Biochemist: What surface does this small helical binder cover on its target, a GGDEF domain-containing protein from unclassified Theionarchaea?

Target: MVIALDLDKFGDLTRKMGWTEYSPNPVTRYLSHAVADFAEIHQATILYGLDVERGTEEAQLYCSHPDMDAIVTDLETMRREIRNLSETTLSVGIAHITPDVPVKALKDFHLAKKALKESKRKGRIVVL

Starting binder: MPRRYRRNTEKAIELFRELMRLLEELEKSNPDREDVRIAMEYLMELVSKNPDLREEYERMMRR

Predicted complex (target, then binder):
Amino acid sequence: MVIALDLDKFGDLTRKMGWTEYSPNPVTRYLSHAVADFAEIHQATILYGLDVERGTEEAQLYCSHPDMDAIVTDLETMRREIRNLSETTLSVGIAHITPDVPVKALKDFHLAKKALKESKRKGRIVVL
Amino acid sequence: MPRRYRRNTEKAIELFRELMRLLEELEKSNPDREDVRIAMEYLMELVSKNPDLREEYERMMRR
């Protein structure tokens, strides 16, 4: 399983709130902790995005042995908490990986980005 | 918290190496050219967004 997540319209939010990149902001501070905790709970590998010093705005994770229901539950919790903290939202795309087909696995990593685009359009977690 | 991030970085590098190995096998198997482009594009995005994977990629290319 590959998970891609991204804060919607984050540049617009930071300008509206007057936040700078040198000061922690509540949304990116929360997301840094949430992504790190999520990776530990689900034994996922963070491929990129976690940035405690600058603040986390996006991430991509890989999970070899996912529990889909538990993962979606925790991602929906992240989405709710971000909406409570700010006017922004978190978009989430998920792709299944076929573990025994190497060529298909490589394509499935790219598929998570497509799911993320659909999530931004639909306003929901998208699983492909 | 440095130990927590170090373990994640090691896991990310191991996964990246496996994906690069799979790409090499794909290239040798007379593949669909679009499949190779998609896979390479994804791997280069990882390299662009993760300095540890970039370092590993550069090390692999210099070998």
């Amino acid at each position: 399983m590959v998970i891609a997540l991204d804060l919607d319209k984050f540049g617009d939010l930071t300008r509206k709130m007057g936040w700078t990149e040198y000061s922690p902001n509540p949304v990116t501070r929360y997301l840094s902790h949430a992504v790190a905790d999520f990776a530990e709970i689900h034994q996922a590998t963070i491929l990129y995005g976690l940035d405690v010093e600058r603040g986390t705005e996006e991430a991509q994770l890989y999970c070899s042995h996912p529990d889909m229901d538990a993962i979606v539950t925790d991602l929906e919790t992240m989405r709710r908490e971000i909406r409570n903290l700010s006017e922004t939202t978190l978009s989430v795309g998920i792709a299944h990986i076929t573990p025994d087909v190497p060529v298909k696995a490589l394509k499935d990593f790219h598929l998570a980005k497509k799911a993320l685009k659909e999530s931004k359009r639909k306003g929901r977690i998208v699983v492909l | 918290m440095p130990r927590r991030y170090r373990r994640n970085t090691e896991k990310a590098i191991e996964l990246f190496r496996e994906l690069m190995r799979l790409l090499e096998e794909l290239e040798k198997s007379n593949p669909d050219r679009e499949d190779v482009r998609i896979a390479m594009e994804y791997l280069m995005e990882l390299v662009s967004k993760n300095p540890d994977l970039r370092e590993e990629y550069e090390r692999m290319m210099r070998r």

Structural biologist: The binder's first two helices lie across target strands bearing I46, L47, Y48 and Q60, and a helical stretch bearing L106, F109 and H110. Charged residues border this largely hydrophobic patch. All structures and binding effects here are computed, not measured. Each mutant is compared with the parent, the best design so far.

Biochemist: Binder L46, in helix 2, rests against target L47 and Y48. Does L46F improve affinity?

Structural biologist: No, predicted affinity drops sharply. The mutant has no reliable placement on the target, so I can't describe new contacts. The ring may be awkward to accommodate beside the strand.

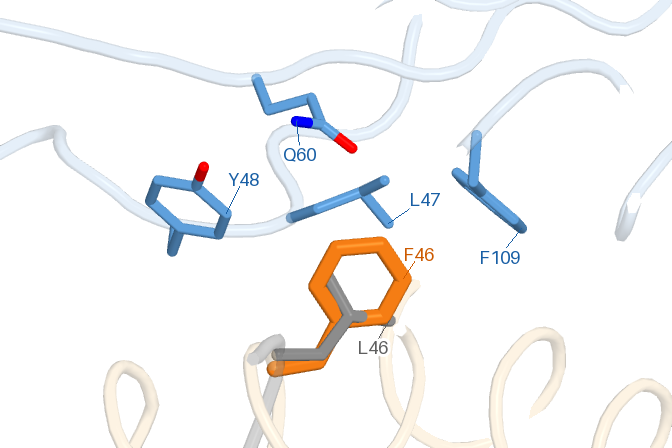
Binder L46F near target L47, Y48, Q60 and F109, with the old side chain gray, the new one orange and target residues blue. The close-ups each come from a single predicted structure, whose polar contacts are dashed; the text counts only contacts that most of the models share.

Biochemist: Binder L19, in helix 1, touches target L106 and F109. True or false: L19Y changes binding very little.

Structural biologist: False; predicted binding deteriorates. Tyrosine keeps those partners and adds target A105, but binder L15 loses target L47 and binder L22 loses target L106. The larger ring probably displaces its neighbors.

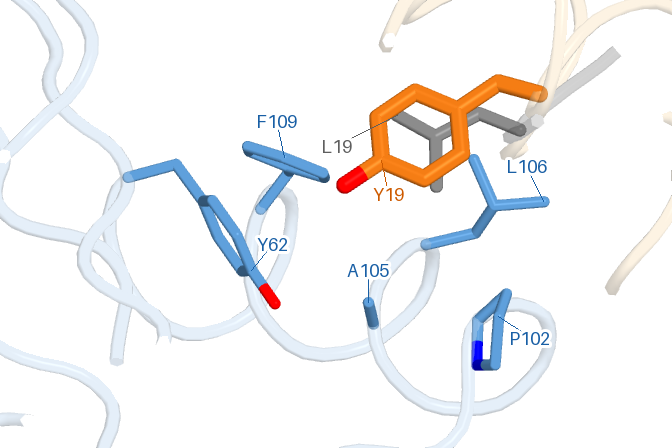
Binder L19Y with target A105, L106 and F109.

Biochemist: Binder L22, further along helix 1, meets target P102 and L106. What is your verdict on L22E with L46F, beside target L47 and Y48: help, hindrance or neither?

Structural biologist: A predicted hindrance, though milder than L46F alone. Binder F46 keeps the leucine's partners and adds target F109, so the ring can fit. Binder E22 trades target L106 for V103, and packing against target K107 and K113 is lost, which may outweigh the gain.

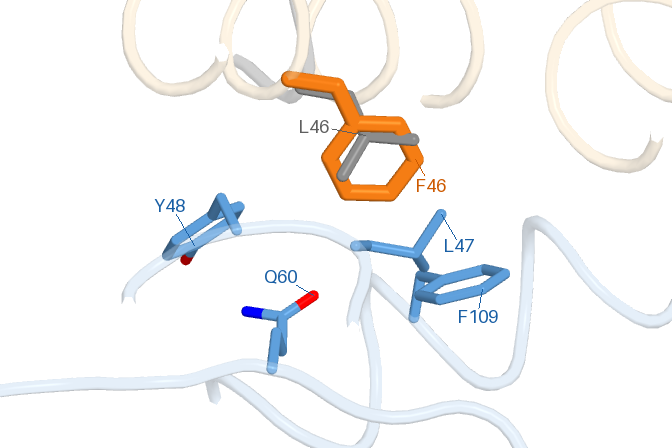
Binder L46F with target L47, Y48, Q60 and F109.

Biochemist: Binder Y5, early in helix 1, leans on target L50. Would a Y5E mutant bind better or worse than the parent?

Structural biologist: Better, by prediction, and it becomes the parent. The glutamate only grazes target V52, so contacts don't explain the gain. It might suit the arginine-rich start of the binder's helix.

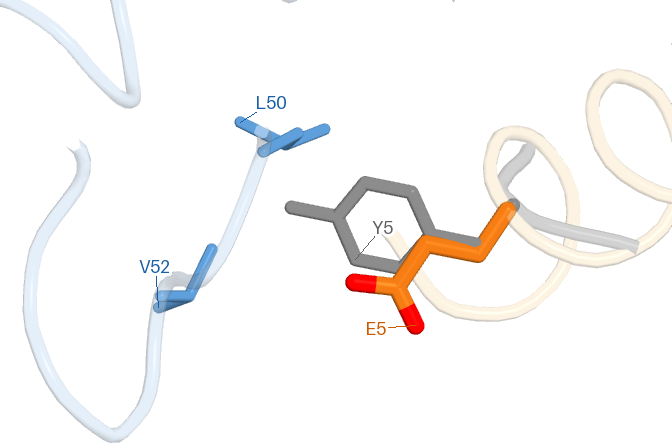
Binder Y5E near target L50 and V52.

Biochemist: Binder Y42, in helix 2, hydrogen-bonds to target Q60 and lies against Q60 and F109. Does Y42H improve affinity?

Structural biologist: No, predicted affinity is steady, and the parent stays. Histidine keeps target F109 and shifts its packing and hydrogen bond from Q60 to H110, apparently an even exchange.

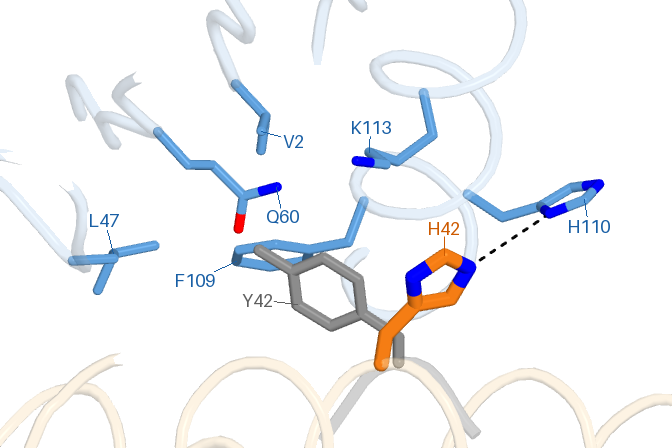
Binder Y42H with target Q60, F109 and H110.

Biochemist: Binder L22 still touches target P102 and L106. True or false: L22E alone makes little difference.

Structural biologist: False; modelled binding weakens. The glutamate merely brushes target V103, K104 and L106, so it seems to surrender hydrophobic contact without compensation.

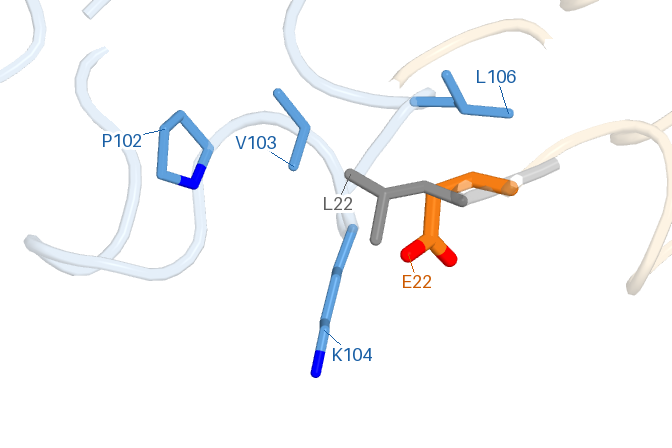
Binder L22E near target P102, V103, K104 and L106.

Biochemist: Back to binder L46, against target L47 and Y48. Is L46I a help, a hindrance or neither?

Structural biologist: A hindrance in the prediction. Isoleucine keeps target Y48 but loses L47. It is as large as leucine but branches nearer the backbone, so shape probably matters here.

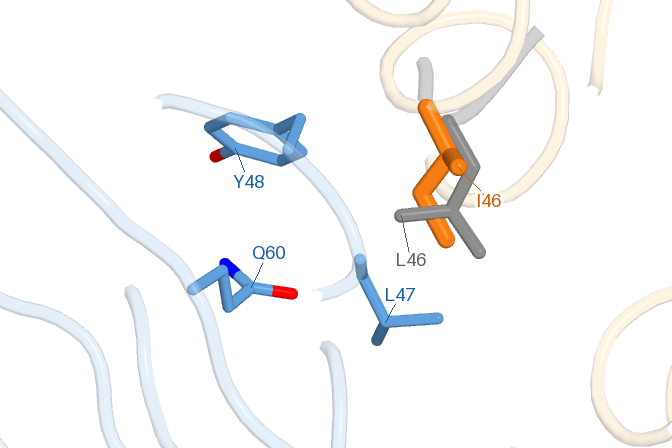
Binder L46I with target L47, Y48 and Q60.

Biochemist: Binder P2, in the opening loop, has no lasting target contact, while Y42 engages target Q60 and F109. Does P2S with Y42V bind better or worse?

Structural biologist: Better; predicted binding improves, and both mutations join Y5E in the parent. Binder S2 stays off the target, and V42 sits against target F109 and H110. Binder L43 now reaches target L106, and binder E45 reaches target Y48. A smaller side chain may let helix 2 settle closer, though neither mutation is isolated.

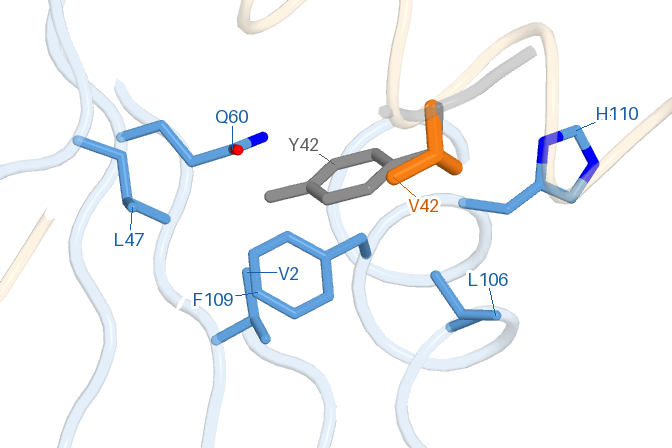
Binder Y42V with target Q60, L106, F109 and H110.

Biochemist: In this parent, binder L22 touches only target P102. Does L22E improve affinity here?

Structural biologist: No, computed affinity holds level, and we keep the parent. The glutamate contacts target K104 and L106 and hydrogen-bonds to the backbone of A105 and L106. Binder L26 loses target V103, while binder L19 and V42 extend their packing. Backbone amides near a helix's start suit a carboxylate, which may supply the compensation missing earlier.

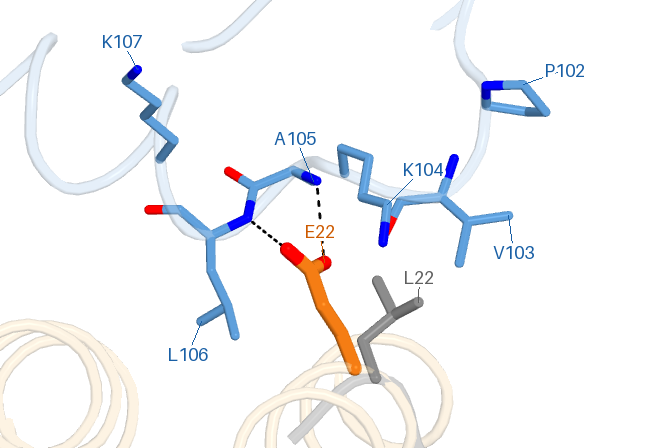
Binder L22E with target P102, K104, A105 and L106.

Biochemist: Binder L53, in helix 3, only skims target L47. True or false: L53S changes binding very little.

Structural biologist: False; predicted binding deteriorates badly. Serine has no persistent target contact, and binder L43 loses target L106. I suspect the leucine supports the binder's own core, holding the interface helices in position.

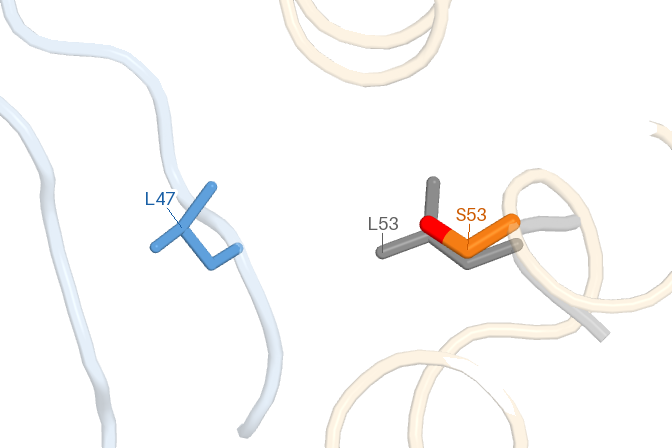
Binder L53S near target L47.

Biochemist: In helix 1, binder N8 lies against target I46 and hydrogen-bonds to its backbone, while binder A12 grazes target T45, I46 and L47. Your verdict on N8I with A12Y?

Structural biologist: A severe predicted hindrance, leaving no dependable bound arrangement. Isoleucine's side chain cannot make that hydrogen bond, and tyrosine may crowd the strand. Either could be responsible.

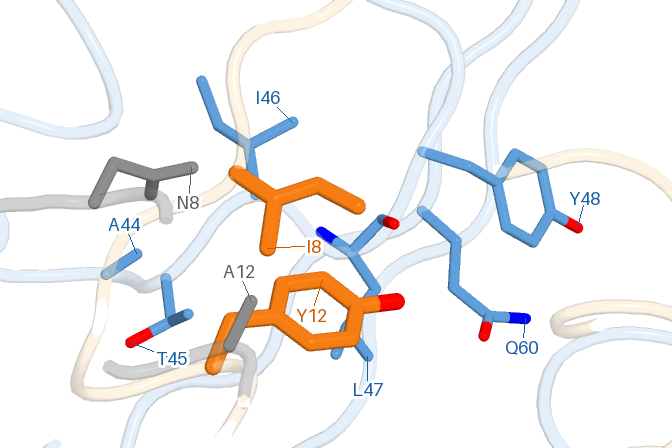
Binder N8I and A12Y overlaid on the parent's pose, near target T45, I46 and L47.

Biochemist: Binder V42 touches target F109 and H110. Binder K49, ending helix 2, rests on target Y48 and forms a salt bridge with E58, close to the like-charged K113. Is V42Y with K49R better or worse?

Structural biologist: Worse; expected binding drops. Binder R49 retains target Y48 and E58, and Y42 regains target Q60 but leaves H110. The contacts of binder L43 with target L106 and binder E45 with target Y48 vanish. That fits valine allowing a closer approach, though arginine may contribute to the loss.

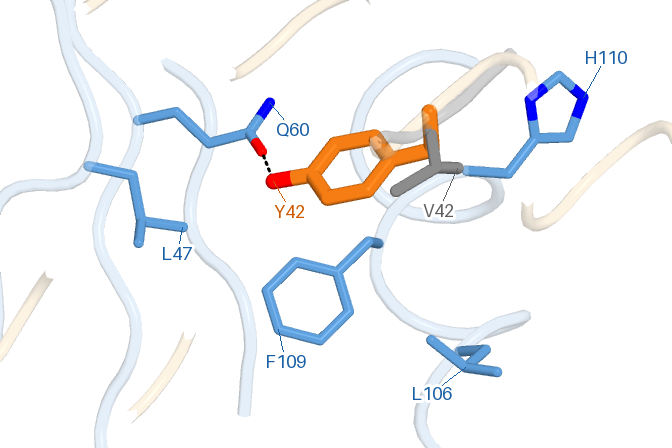
Binder V42Y with target Q60, F109 and H110.

Biochemist: Binder R4, in helix 1, touches target A36 and forms salt bridges with D37 and E40. Does R4A improve affinity when paired with L22E, beside target P102?

Structural biologist: No, predicted affinity is about the same. Binder A4 leaves the target, while E22 hydrogen-bonds to the target backbone from K104 to L106. Either the effects cancel or both are small.

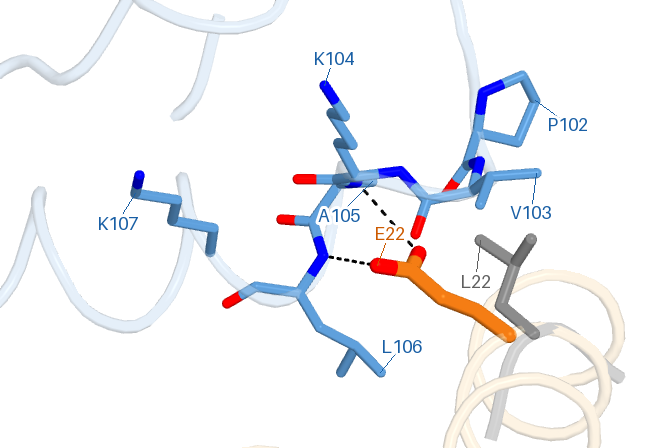
Binder L22E with target V103, K104, A105 and L106.

Biochemist: True or false: R4A alone, at the position facing target A36, D37 and E40, changes binding very little.

Structural biologist: True, in the model, although alanine keeps none of those contacts. Salt bridges at an interface's rim compete with water and often contribute little, which may apply here. The parent keeps R4.

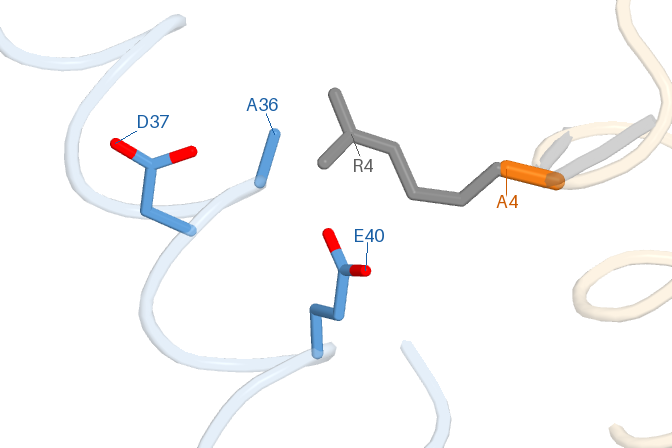
Binder R4A near target A36, D37 and E40.

Biochemist: Binder D52, in helix 3, has no regular target partner. Is D52A with L22E, next to target P102, a help, a hindrance or neither?

Structural biologist: Neither, as predicted binding goes. Binder A52 stays clear of the target, and E22 again bonds to the backbone of target A105 and L106. This resembles L22E alone, suggesting the aspartate matters little.

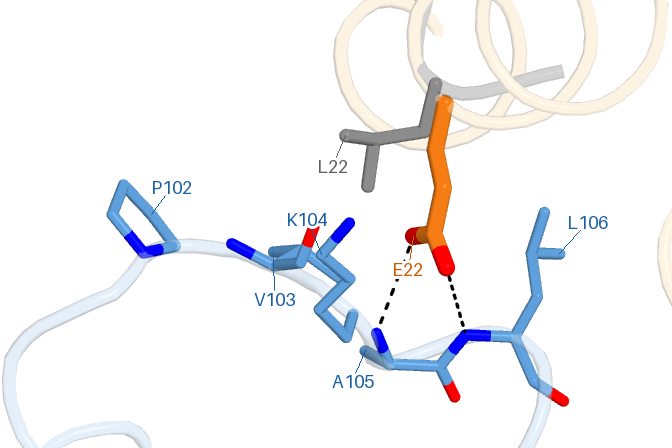
Binder L22E with target K104, A105 and L106.

Biochemist: Binder N8 bonds to the backbone of target I46, and binder A12 lightly touches target T45 through L47. Would N8Q with A12M bind better or worse?

Structural biologist: Far worse, by computation. Binder Q8 keeps the hydrogen bond, M12 presses on target L47, and helix 1 gains contacts with target E40, A44 and V52. But binder E45 loses target Y48, and binder K49 loses its bridge to target E58. The longer side chains may tilt helix 2 away, though I can't apportion the effect.

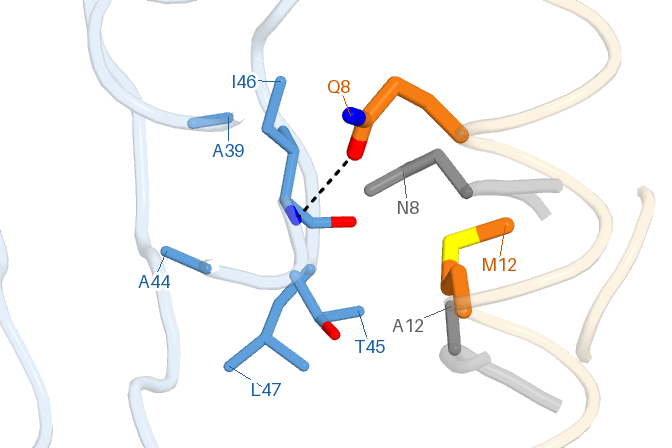
Binder N8Q and A12M with target A44, T45, I46 and L47.

Biochemist: Binder L22 sits by target P102, and binder L46 by target L47 and Y48. Does L22E with L46H improve affinity?

Structural biologist: No, modelled affinity is steady. Binder H46 keeps the leucine's partners, adds target F109 and hydrogen-bonds to target Q60, while E22 makes its backbone bonds. Finding a polar partner may offset the cost of burying histidine.

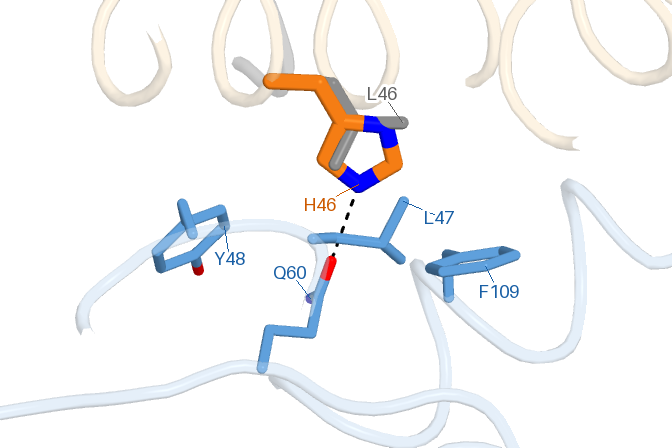
Binder L46H with target L47, Y48, Q60 and F109.

Biochemist: Binder S29, in the loop after helix 1, makes no sustained target contact. True or false: S29A with L46H, against target L47 and Y48, changes binding very little.

Structural biologist: False; predicted binding falls steeply, and the binder's position becomes uncertain. Serine may stabilize the turn, or histidine may depend on L22E, which also softens the effect of L46F. These mutants can't distinguish the explanations.

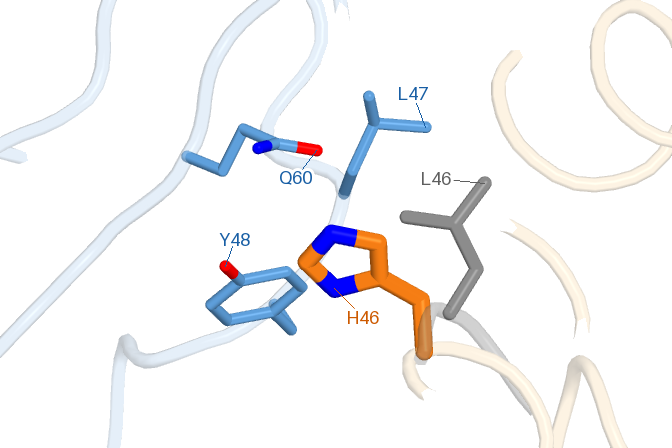
Binder L46H overlaid on the parent's pose, near target L47, Y48 and Q60.

Biochemist: Binder L19 touches target L106 and F109, and binder D35, in helix 2, forms a salt bridge with target K107. Your verdict on L19I with D35Q?

Structural biologist: A predicted hindrance. Binder I19 keeps the leucine's partners, but Q35 loses the bridge and only brushes target V103. Binder V42 loses target H110, and binder L43 loses target L106. The missing charge or the altered branching could be loosening helix 2.

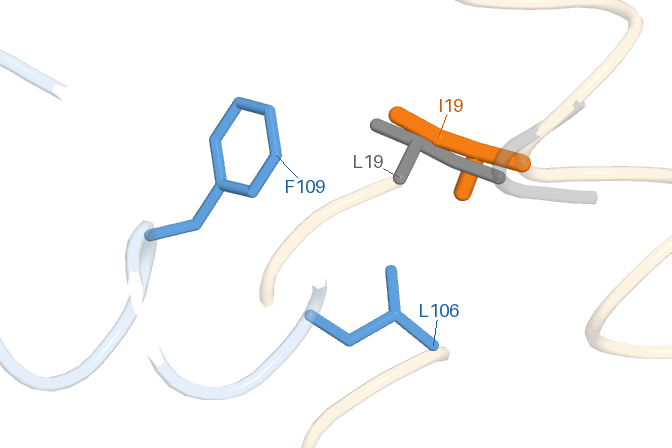
Binder L19I with target L106 and F109.

Biochemist: Which design comes out best overall?

Structural biologist: The one carrying P2S, Y5E and Y42V. It is predicted to bind far better than the start, with a confidently modelled interface.

Final binder: MSRRERRNTEKAIELFRELMRLLEELEKSNPDREDVRIAMEVLMELVSKNPDLREEYERMMRR

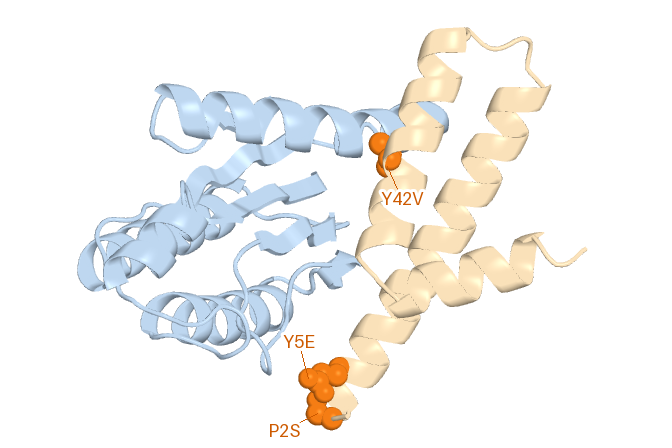
The final complex, with the target pale blue, the binder pale orange and side chains differing from the start as orange spheres.

Biochemist: So what does this target want from a binder?

Structural biologist: The predictions favor a closely fitted aliphatic center: binder L15 against target L47 and Y62, L19 against target L106 and F109, L43 against target L106, and L46 against target L47 and Y48. At binder position 42, facing target F109 and H110, they favor valine, at least alongside P2S, and at position 5, glutamate over tyrosine.

Around that center, the favored design uses binder N8 and N50 to hydrogen-bond to the backbone of target I46 and L47. Binder D35, E45 and K49 complement target K107, K113 and E58, respectively, though their individual worth is unresolved. Binder R4 appears dispensable, and position 22 tolerates glutamate when it can reach the target backbone.

The predictions argue against enlarging binder positions 8 and 12 together, tyrosine at 19, phenylalanine or isoleucine at 46, and serine at 53, where leucine probably supports the fold. Extra contact at one position often comes with losses elsewhere, so they appear to favor side chains that let both helices sit against the target together.